The target was an ABM domain-containing protein from Rhodobacterales. Its binding site spanned a helical stretch, adjoining loops and a nearby strand.

Target sequence: MSKHVAEIVTFKLADGVSPADFTALMQRTEGFVRAQDGFVTRQLSQSEDGSWTDYVVWKDMATAQKVAQEFMQQDFTPEVMAAIAPDSASMRHEEVLWQMAP

Starting nanobody (VHH): EVQLVESGGGLVQAGDSLRLSCTASGRTSDINQMAWFRQAPGKEREFVSVIGWNSGSTDYADSVRGRFSISADSAKNTVYLQMNSLKPEDTAVYYCAVLALPKEEDSNVYKIFAHWGQGTQVTVSS

The two are predicted to dock like this:
Amino acid sequence: MSKHVAEIVTFKLADGVSPADFTALMQRTEGFVRAQDGFVTRQLSQSEDGSWTDYVVWKDMATAQKVAQEFMQQDFTPEVMAAIAPDSASMRHEEVLWQMAP
Amino acid sequence: EVQLVESGGGLVQAGDSLRLSCTASGRTSDINQMAWFRQAPGKEREFVSVIGWNSGSTDYADSVRGRFSISADSAKNTVYLQMNSLKPEDTAVYYCAVLALPKEEDSNVYKIFAHWGQGTQVTVSS
Repeated sequence: MSKHVAEIVTFKLADGVSPADFTALMQRTEGFVRAQDGFVTRQLSQSEDGSWTDYVVWKDMATAQKVAQEFMQQDFTPEVMAAIAPDSASMRHEEVLWQMAP
Repeated sequence: EVQLVESGGGLVQAGDSLRLSCTASGRTSDINQMAWFRQAPGKEREFVSVIGWNSGSTDYADSVRGRFSISADSAKNTVYLQMNSLKPEDTAVYYCAVLALPKEEDSNVYKIFAHWGQGTQVTVSS
């Protein structure tokens, strides 16, 4: 059985981008992500130091990798990337070894 | 690493045309999209146009649709922005951007990459 994969993207916002505006911008990506046949969950959060995390769980590694490449080809992508501070973004994929939900 | 060089800006009259160029060099094999943005004095940088590097698909901001055209010459690693029927409102510094998701070798880590050129000034007088 393939394990779920966590996709963890960390970044800072570009100068002048408010948290509310960035959240609204990222909500434009919801339809694309929800439509993926391996989508499990997603949450977007901000830490006290101003760092952001976009945390997505996919059903397997192949899905995570395919969707990451497809995300970079969408019409919303230039605006999303413009709202992120240069050289601040990275993404990693990790096997989910244990999950718990209510 | 990717380097971007914009050219073709200048001072023109309303109604004139200009063609901007942006040449990418260095690590170009991982490019997903190339885009144009612009920033007028005192305003936020705004999206102008995008082209999918491999697909050739294009999109435009509503303010330029029908007047501007983006194209690419893959043999020269160059994208162009043909700007027709220019208006004073088009006055801005125009920036080329590359968007890429290169994967680090033998890892599940990606460096998400948005790189910008130095910009080229376009001034449209009435």

Numbering ran sequentially along each chain rather than following an antibody scheme. All structures and binding effects were computed, not measured. Each trial mutated the baseline, the best nanobody up to that point.

## Trial 1: Ala100 and Asn108

The CDR3 pair p.Ala100Arg + p.Asn108Pro replaced an alanine grazing target Met72 and an asparagine backbone-bonded to target His93. The modelled interaction got far weaker, and no reliable pose emerged. Arginine's bulk or proline's constrained backbone might have been responsible.

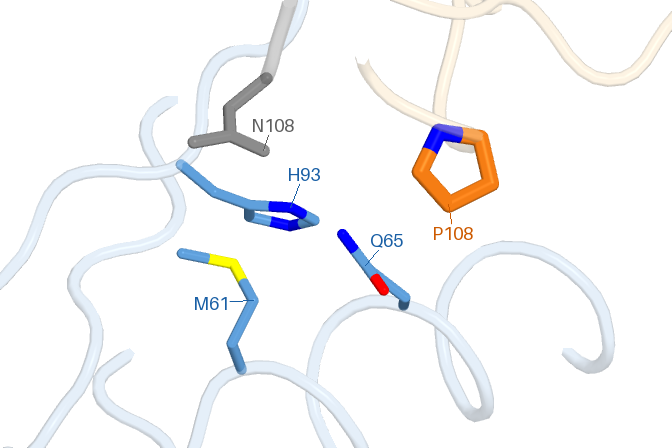
Mutation p.Asn108Pro overlaid on the baseline pose near Met61, Gln65 and His93, with the old side chain gray, the new orange and target residues blue. Only one of the repeated predictions is pictured each time, with dashes for its possible hydrogen bonds; the discussion ignores those that don't recur across predictions.

## Trial 2: Phe113

In CDR3, p.Phe113Ser removed a ring with no consistent target contact. This was predicted to be harmless but no improvement, so the baseline stood. Serine only brushed target Met81, suggesting a peripheral side chain.

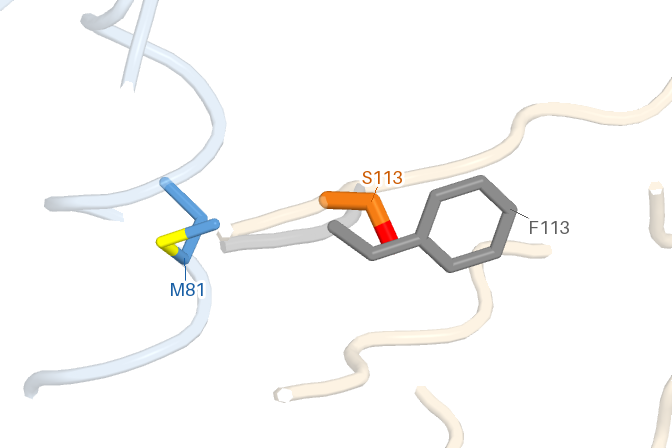
Mutation p.Phe113Ser beside target Met81.

## Trial 3: Leu101

Leu101 in CDR3 lay against target Ala68, Met72 and Met91 before p.Leu101Met. The variant was a better predicted binder and became the baseline. Methionine kept those partners and reached Gln69, probably helped by its longer, flexible chain. The nanobody's Ile112 traded target Met91 for Met72.

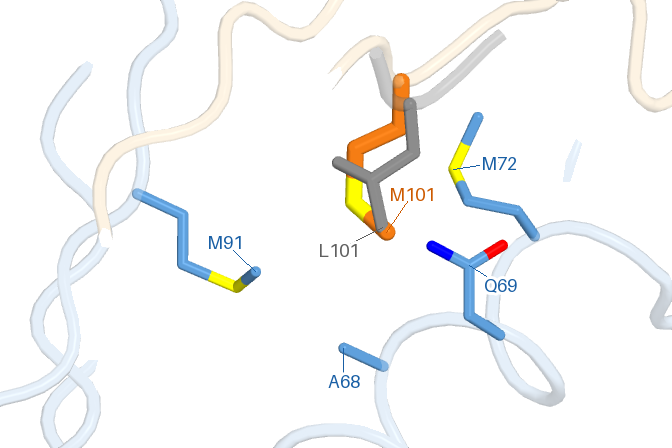
Mutation p.Leu101Met among target Ala68, Gln69, Met72 and Met91.

## Trial 4: Gln33

In CDR1, p.Gln33Thr shortened a residue hydrogen-bonded to the target backbone at Gln73 and Gln74. The modelled interaction got weaker. Threonine bonded to the Met72 backbone instead, apparently lacking glutamine's reach, and the nanobody's Phe47 and Val50 lost target Pro78.

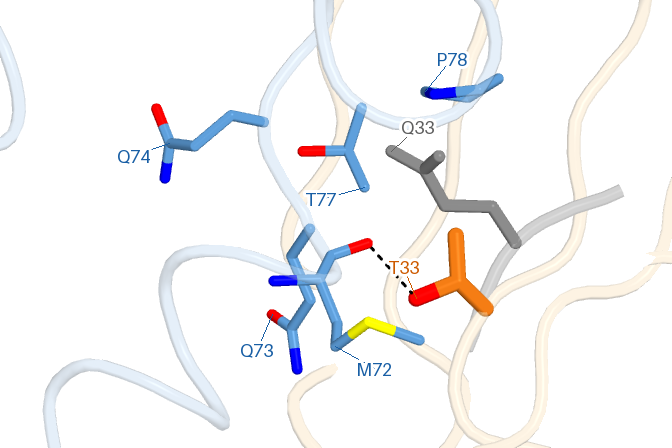
Mutation p.Gln33Thr with target Met72, Gln73, Gln74, Thr77 and Pro78.

## Trial 5: Asp59

Asp59 in CDR2 rested against the similarly charged target Asp75, and p.Asp59Glu lengthened it. Predicted binding was essentially unchanged, and the baseline stayed. Glutamate kept both the contact and, presumably, the repulsion.

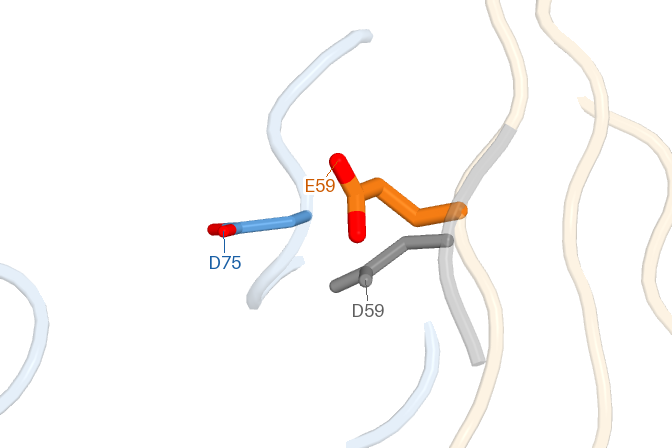
Mutation p.Asp59Glu beside target Asp75.

## Trial 6: Ile112

The CDR3 mutation p.Ile112Pro replaced a residue touching target Met72, Met81 and Ala89 and backbone-bonded to Ala89. The modelled interaction got stronger, making this the baseline. Proline still met Met81 and Ala89, while the nanobody's Lys111 gained target Ser90. Its ring may have braced the loop enough to offset losing the backbone bonds to Ala89 and, from nanobody Asn108, to His93.

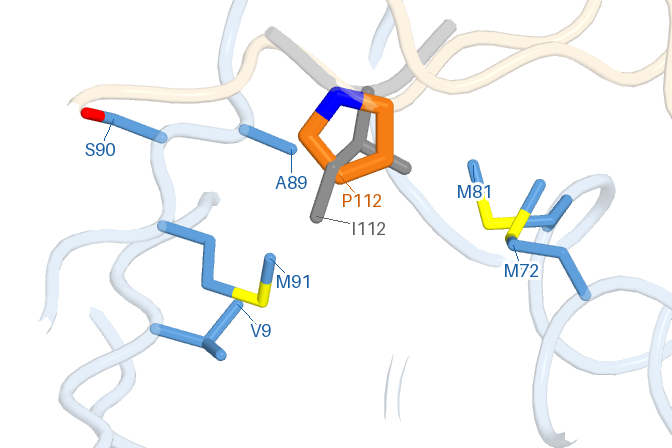
Mutation p.Ile112Pro with target Val9, Met72, Met81, Ala89, Ser90 and Met91.

## Trial 7: Tyr110

Tyr110 in CDR3 lay against target Met91 and shared a backbone hydrogen bond with it. Introducing p.Tyr110His gave a far poorer predicted binder. Histidine retained both interactions, so the contacts did not explain the drop. Perhaps a smaller, more polar ring suited methionine less well.

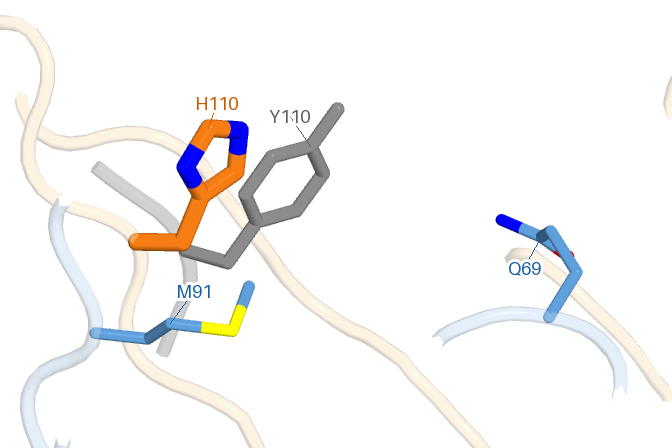
Mutation p.Tyr110His near target Gln69 and Met91.

## Trial 8: Asn32

With p.Asn32Trp, a small CDR1 residue touching target Met72 became bulky. This was predicted to be very harmful. Tryptophan met target Ala68 and Gln69, the pose shifted, and nanobody Gln33 lost its bonds to Gln73 and Gln74. The ring probably lacked room in the original arrangement.

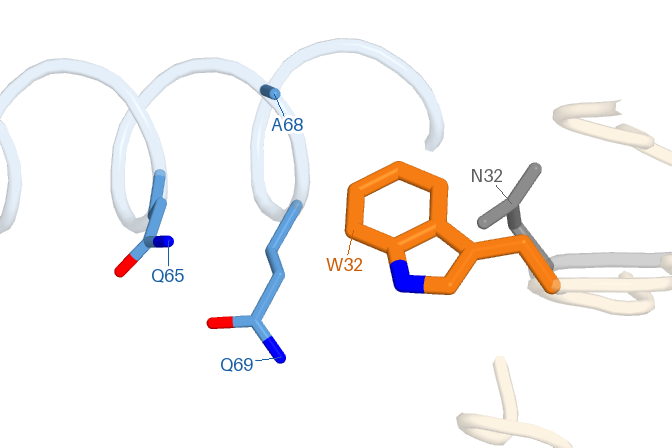
Mutation p.Asn32Trp near target Gln65, Ala68 and Gln69, with the old binder overlaid on the new pose.

## Trial 9: Tyr110

The mutation p.Tyr110Glu put an acid in place of the ring on target Met91. The modelled interaction got much weaker. Glutamate hydrogen-bonded to target Ser90 instead, and the nanobody moved, breaking Gln33's bonds to the target loop. A charged group was probably a poor partner for methionine.

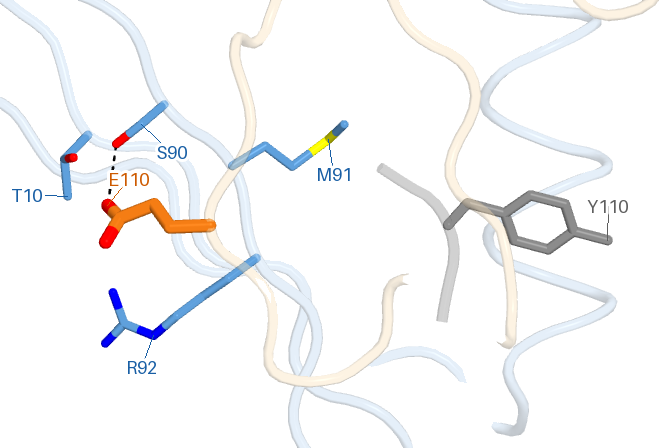
Mutation p.Tyr110Glu near target Thr10, Ser90, Met91 and Arg92, with the old binder overlaid on the new pose.

## Trial 10: Ala100 and Ala114

In CDR3, p.Ala100Phe + p.Ala114Ile enlarged alanines that grazed target Met72 and touched target Met81, respectively. Predicted binding held about level, and neither was retained. Phenylalanine still only skimmed Met72, while isoleucine added Ala82. The effects could have been small or opposed.

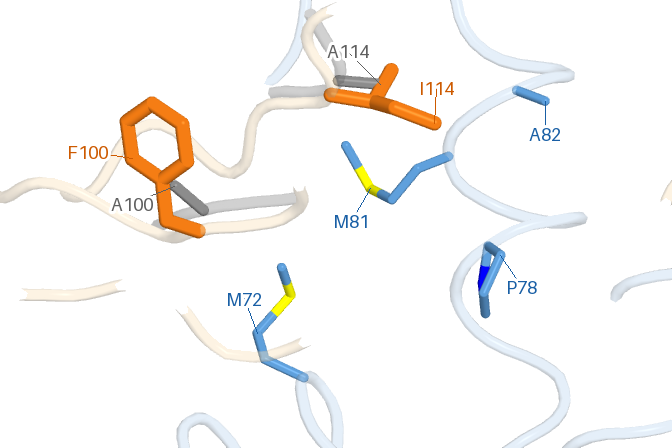
Mutations p.Ala114Ile and p.Ala100Phe with target Met72, Pro78, Met81 and Ala82.

## Trial 11: Pro112

Pro112 sat against target Met81 and Ala89 before p.Pro112Ala. The result was a much poorer predicted binder. Alanine restored the backbone bond to Ala89, but nanobody Ala35, Leu99 and Met101 lost target Pro78, Thr77 and Gln69, respectively. Proline's shape and nonpolar bulk apparently mattered more than that bond.

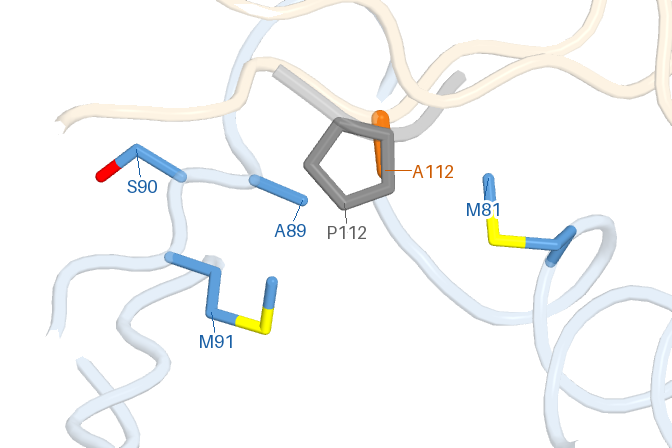
Mutation p.Pro112Ala with target Met81, Ala89, Ser90 and Met91.

## Trial 12: Val50 and Met101

The pair p.Val50Trp + p.Met101Leu enlarged a CDR2 residue on target Pro78 and reverted the methionine contacting target Ala68, Gln69, Met72 and Met91. Together they were predicted to be very harmful, leaving no dependable pose. Leucine had supported a pose earlier, so crowding by tryptophan was the likelier cause, though it was not tested alone.

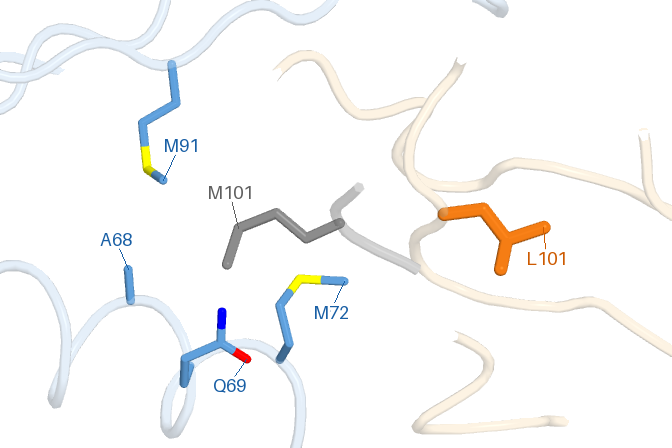
Mutation p.Met101Leu overlaid on the baseline pose among target Ala68, Gln69, Met72 and Met91.

## Trial 13: Tyr110

Next, p.Tyr110Pro altered both the side chain and the backbone that engaged target Met91. The modelled interaction became far weaker, and the nanobody could not be placed with confidence. Proline lacks an aromatic ring and a backbone NH, and both losses may have counted.

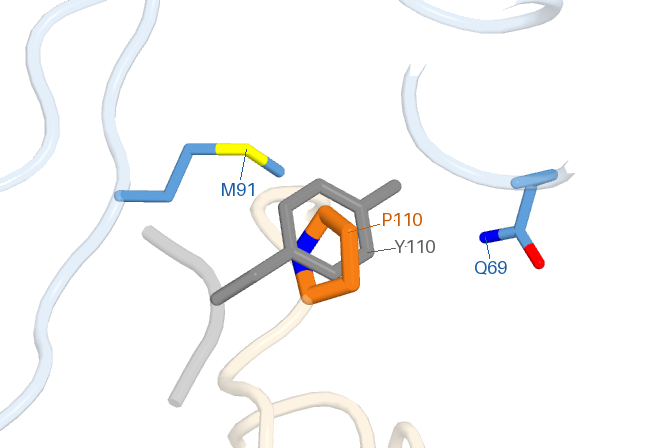
Mutation p.Tyr110Pro overlaid on the baseline pose near target Gln69 and Met91.

## Trial 14: Tyr110

A flexible cation replaced the ring against target Met91 in p.Tyr110Lys. This made a far poorer predicted binder. The pose shifted, and lysine only skimmed Ser90 and Met91, without the backbone bond. Neither charge seemed able to substitute for a broad nonpolar face.

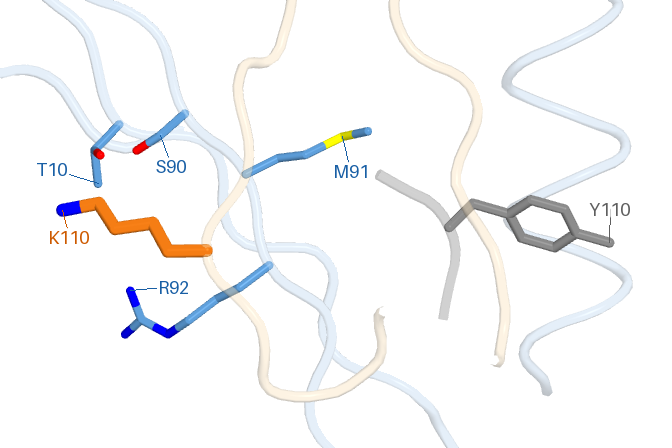
Mutation p.Tyr110Lys near target Thr10, Ser90, Met91 and Arg92, with the old binder overlaid on the new pose.

## Trial 15: Asp59 and Tyr110

The combination p.Asp59Asn + p.Tyr110Phe neutralized the acid beside target Asp75 and removed the hydroxyl from the ring on target Met91. It was predicted to be harmless, without displacing the baseline. Asparagine still touched Asp75, and phenylalanine kept tyrosine's interactions. The hydroxyl looked dispensable, although relief of charge repulsion could have masked a cost.

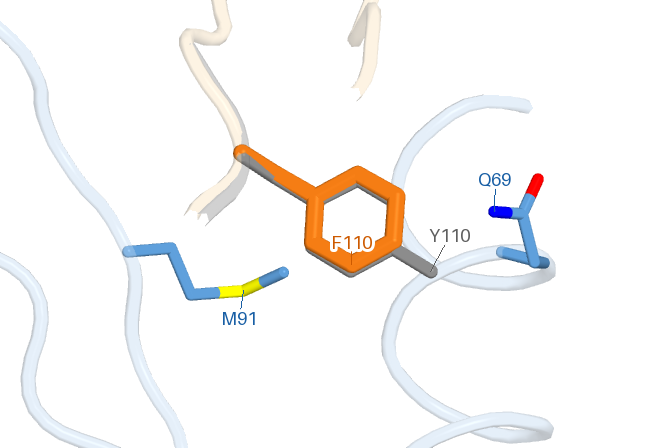
Mutation p.Tyr110Phe near target Gln69 and Met91.

## Trial 16: Lys111

In CDR3, p.Lys111Glu reversed the charge of a residue lying against target Ser90. The modelled interaction weakened sharply, with no trustworthy pose. The lysine had shown no salt bridge, so its contacts left the size of the loss unexplained.

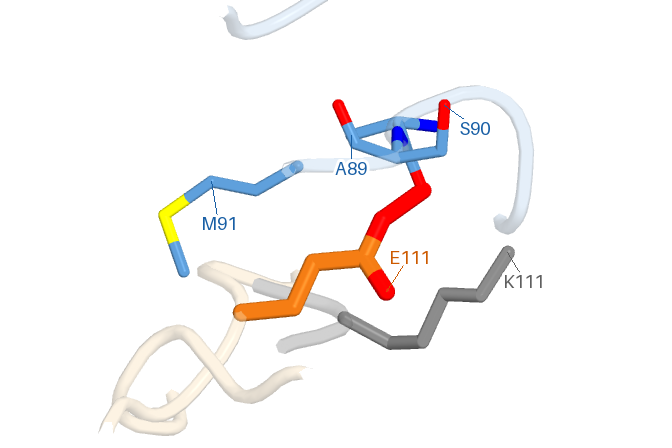
Mutation p.Lys111Glu near target Ala89, Ser90 and Met91.

## Trial 17: Glu104 and Ala114

In CDR3, p.Glu104Asp + p.Ala114Ile shortened an acid with no lasting target contact and enlarged the alanine on target Met81. The pair was predicted to be helpful and became the baseline. Aspartate made no stable contact either, while isoleucine covered Met81 and Ala82. That nonpolar packing was a plausible reason, but isoleucine had brought no net gain in trial 10, and neither mutation was tested alone.

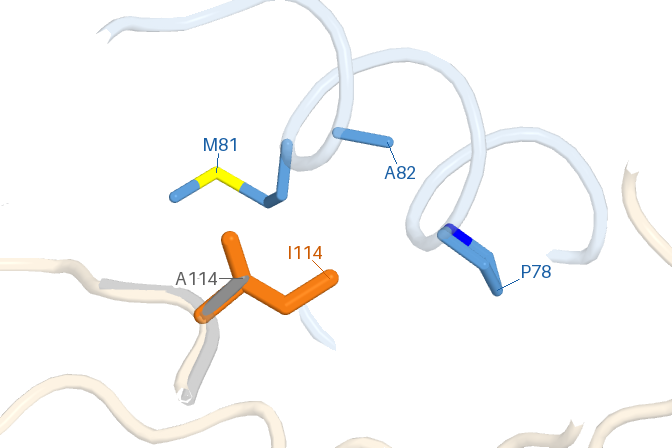
Mutation p.Ala114Ile with target Pro78, Met81 and Ala82.

## Trial 18: Pro112

The mutation p.Pro112Gly removed a ring now contacting target Met72, Met81 and Ala89. The modelled interaction got weaker. Glycine merely brushed Ala89, and nanobody Phe113 moved against target Ala89 and Ser90. Lost packing and a looser loop were likely causes, though why alanine had cost more against its own baseline was unclear.

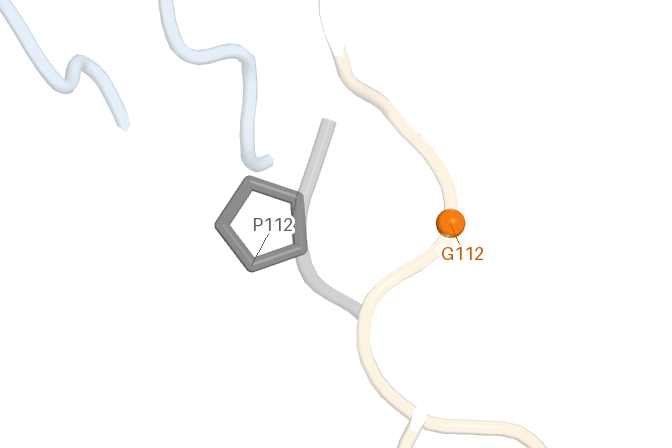
Mutation p.Pro112Gly with the old binder overlaid on the new pose and no target residue close enough to draw.

## What the predictions favored

The best design came from trial 17 and carried p.Leu101Met + p.Glu104Asp + p.Ile112Pro + p.Ala114Ile. It was a far better predicted binder than the starting nanobody, with a confidently modelled interface.

Final sequence: EVQLVESGGGLVQAGDSLRLSCTASGRTSDINQMAWFRQAPGKEREFVSVIGWNSGSTDYADSVRGRFSISADSAKNTVYLQMNSLKPEDTAVYYCAVLAMPKDEDSNVYKPFIHWGQGTQVTVSS

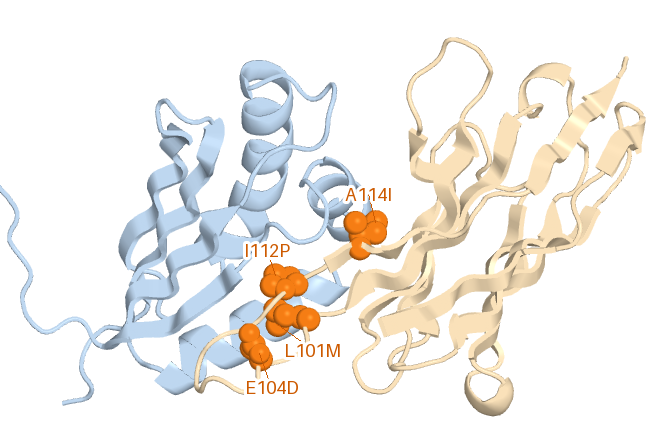
The final complex, with the target pale blue, the binder pale orange and side chains that differ from the start as orange spheres.

The predictions favored nonpolar CDR3 side chains over the target's Met72, Met81 and Met91: flexible methionine at nanobody position 101, proline at 112 and tyrosine, or probably phenylalanine, at 110, backbone-paired with Met91. Isoleucine suited 114, although its individual benefit was unproven. Glutamine at 33 supplied the reach to bond with the target's loop backbone. Around target Pro78 and Ala82, the nanobody's Ala35, Phe37, Phe47, Val50, Leu99 and Trp116 formed a hydrophobic surface. Positions 59 and 113 tolerated the changes tried.

The predictions argued against tryptophan at 32 and probably 50, threonine at 33, histidine, proline or either charge at 110, glutamate at 111, alanine or glycine at 112, and arginine at 100 combined with proline at 108.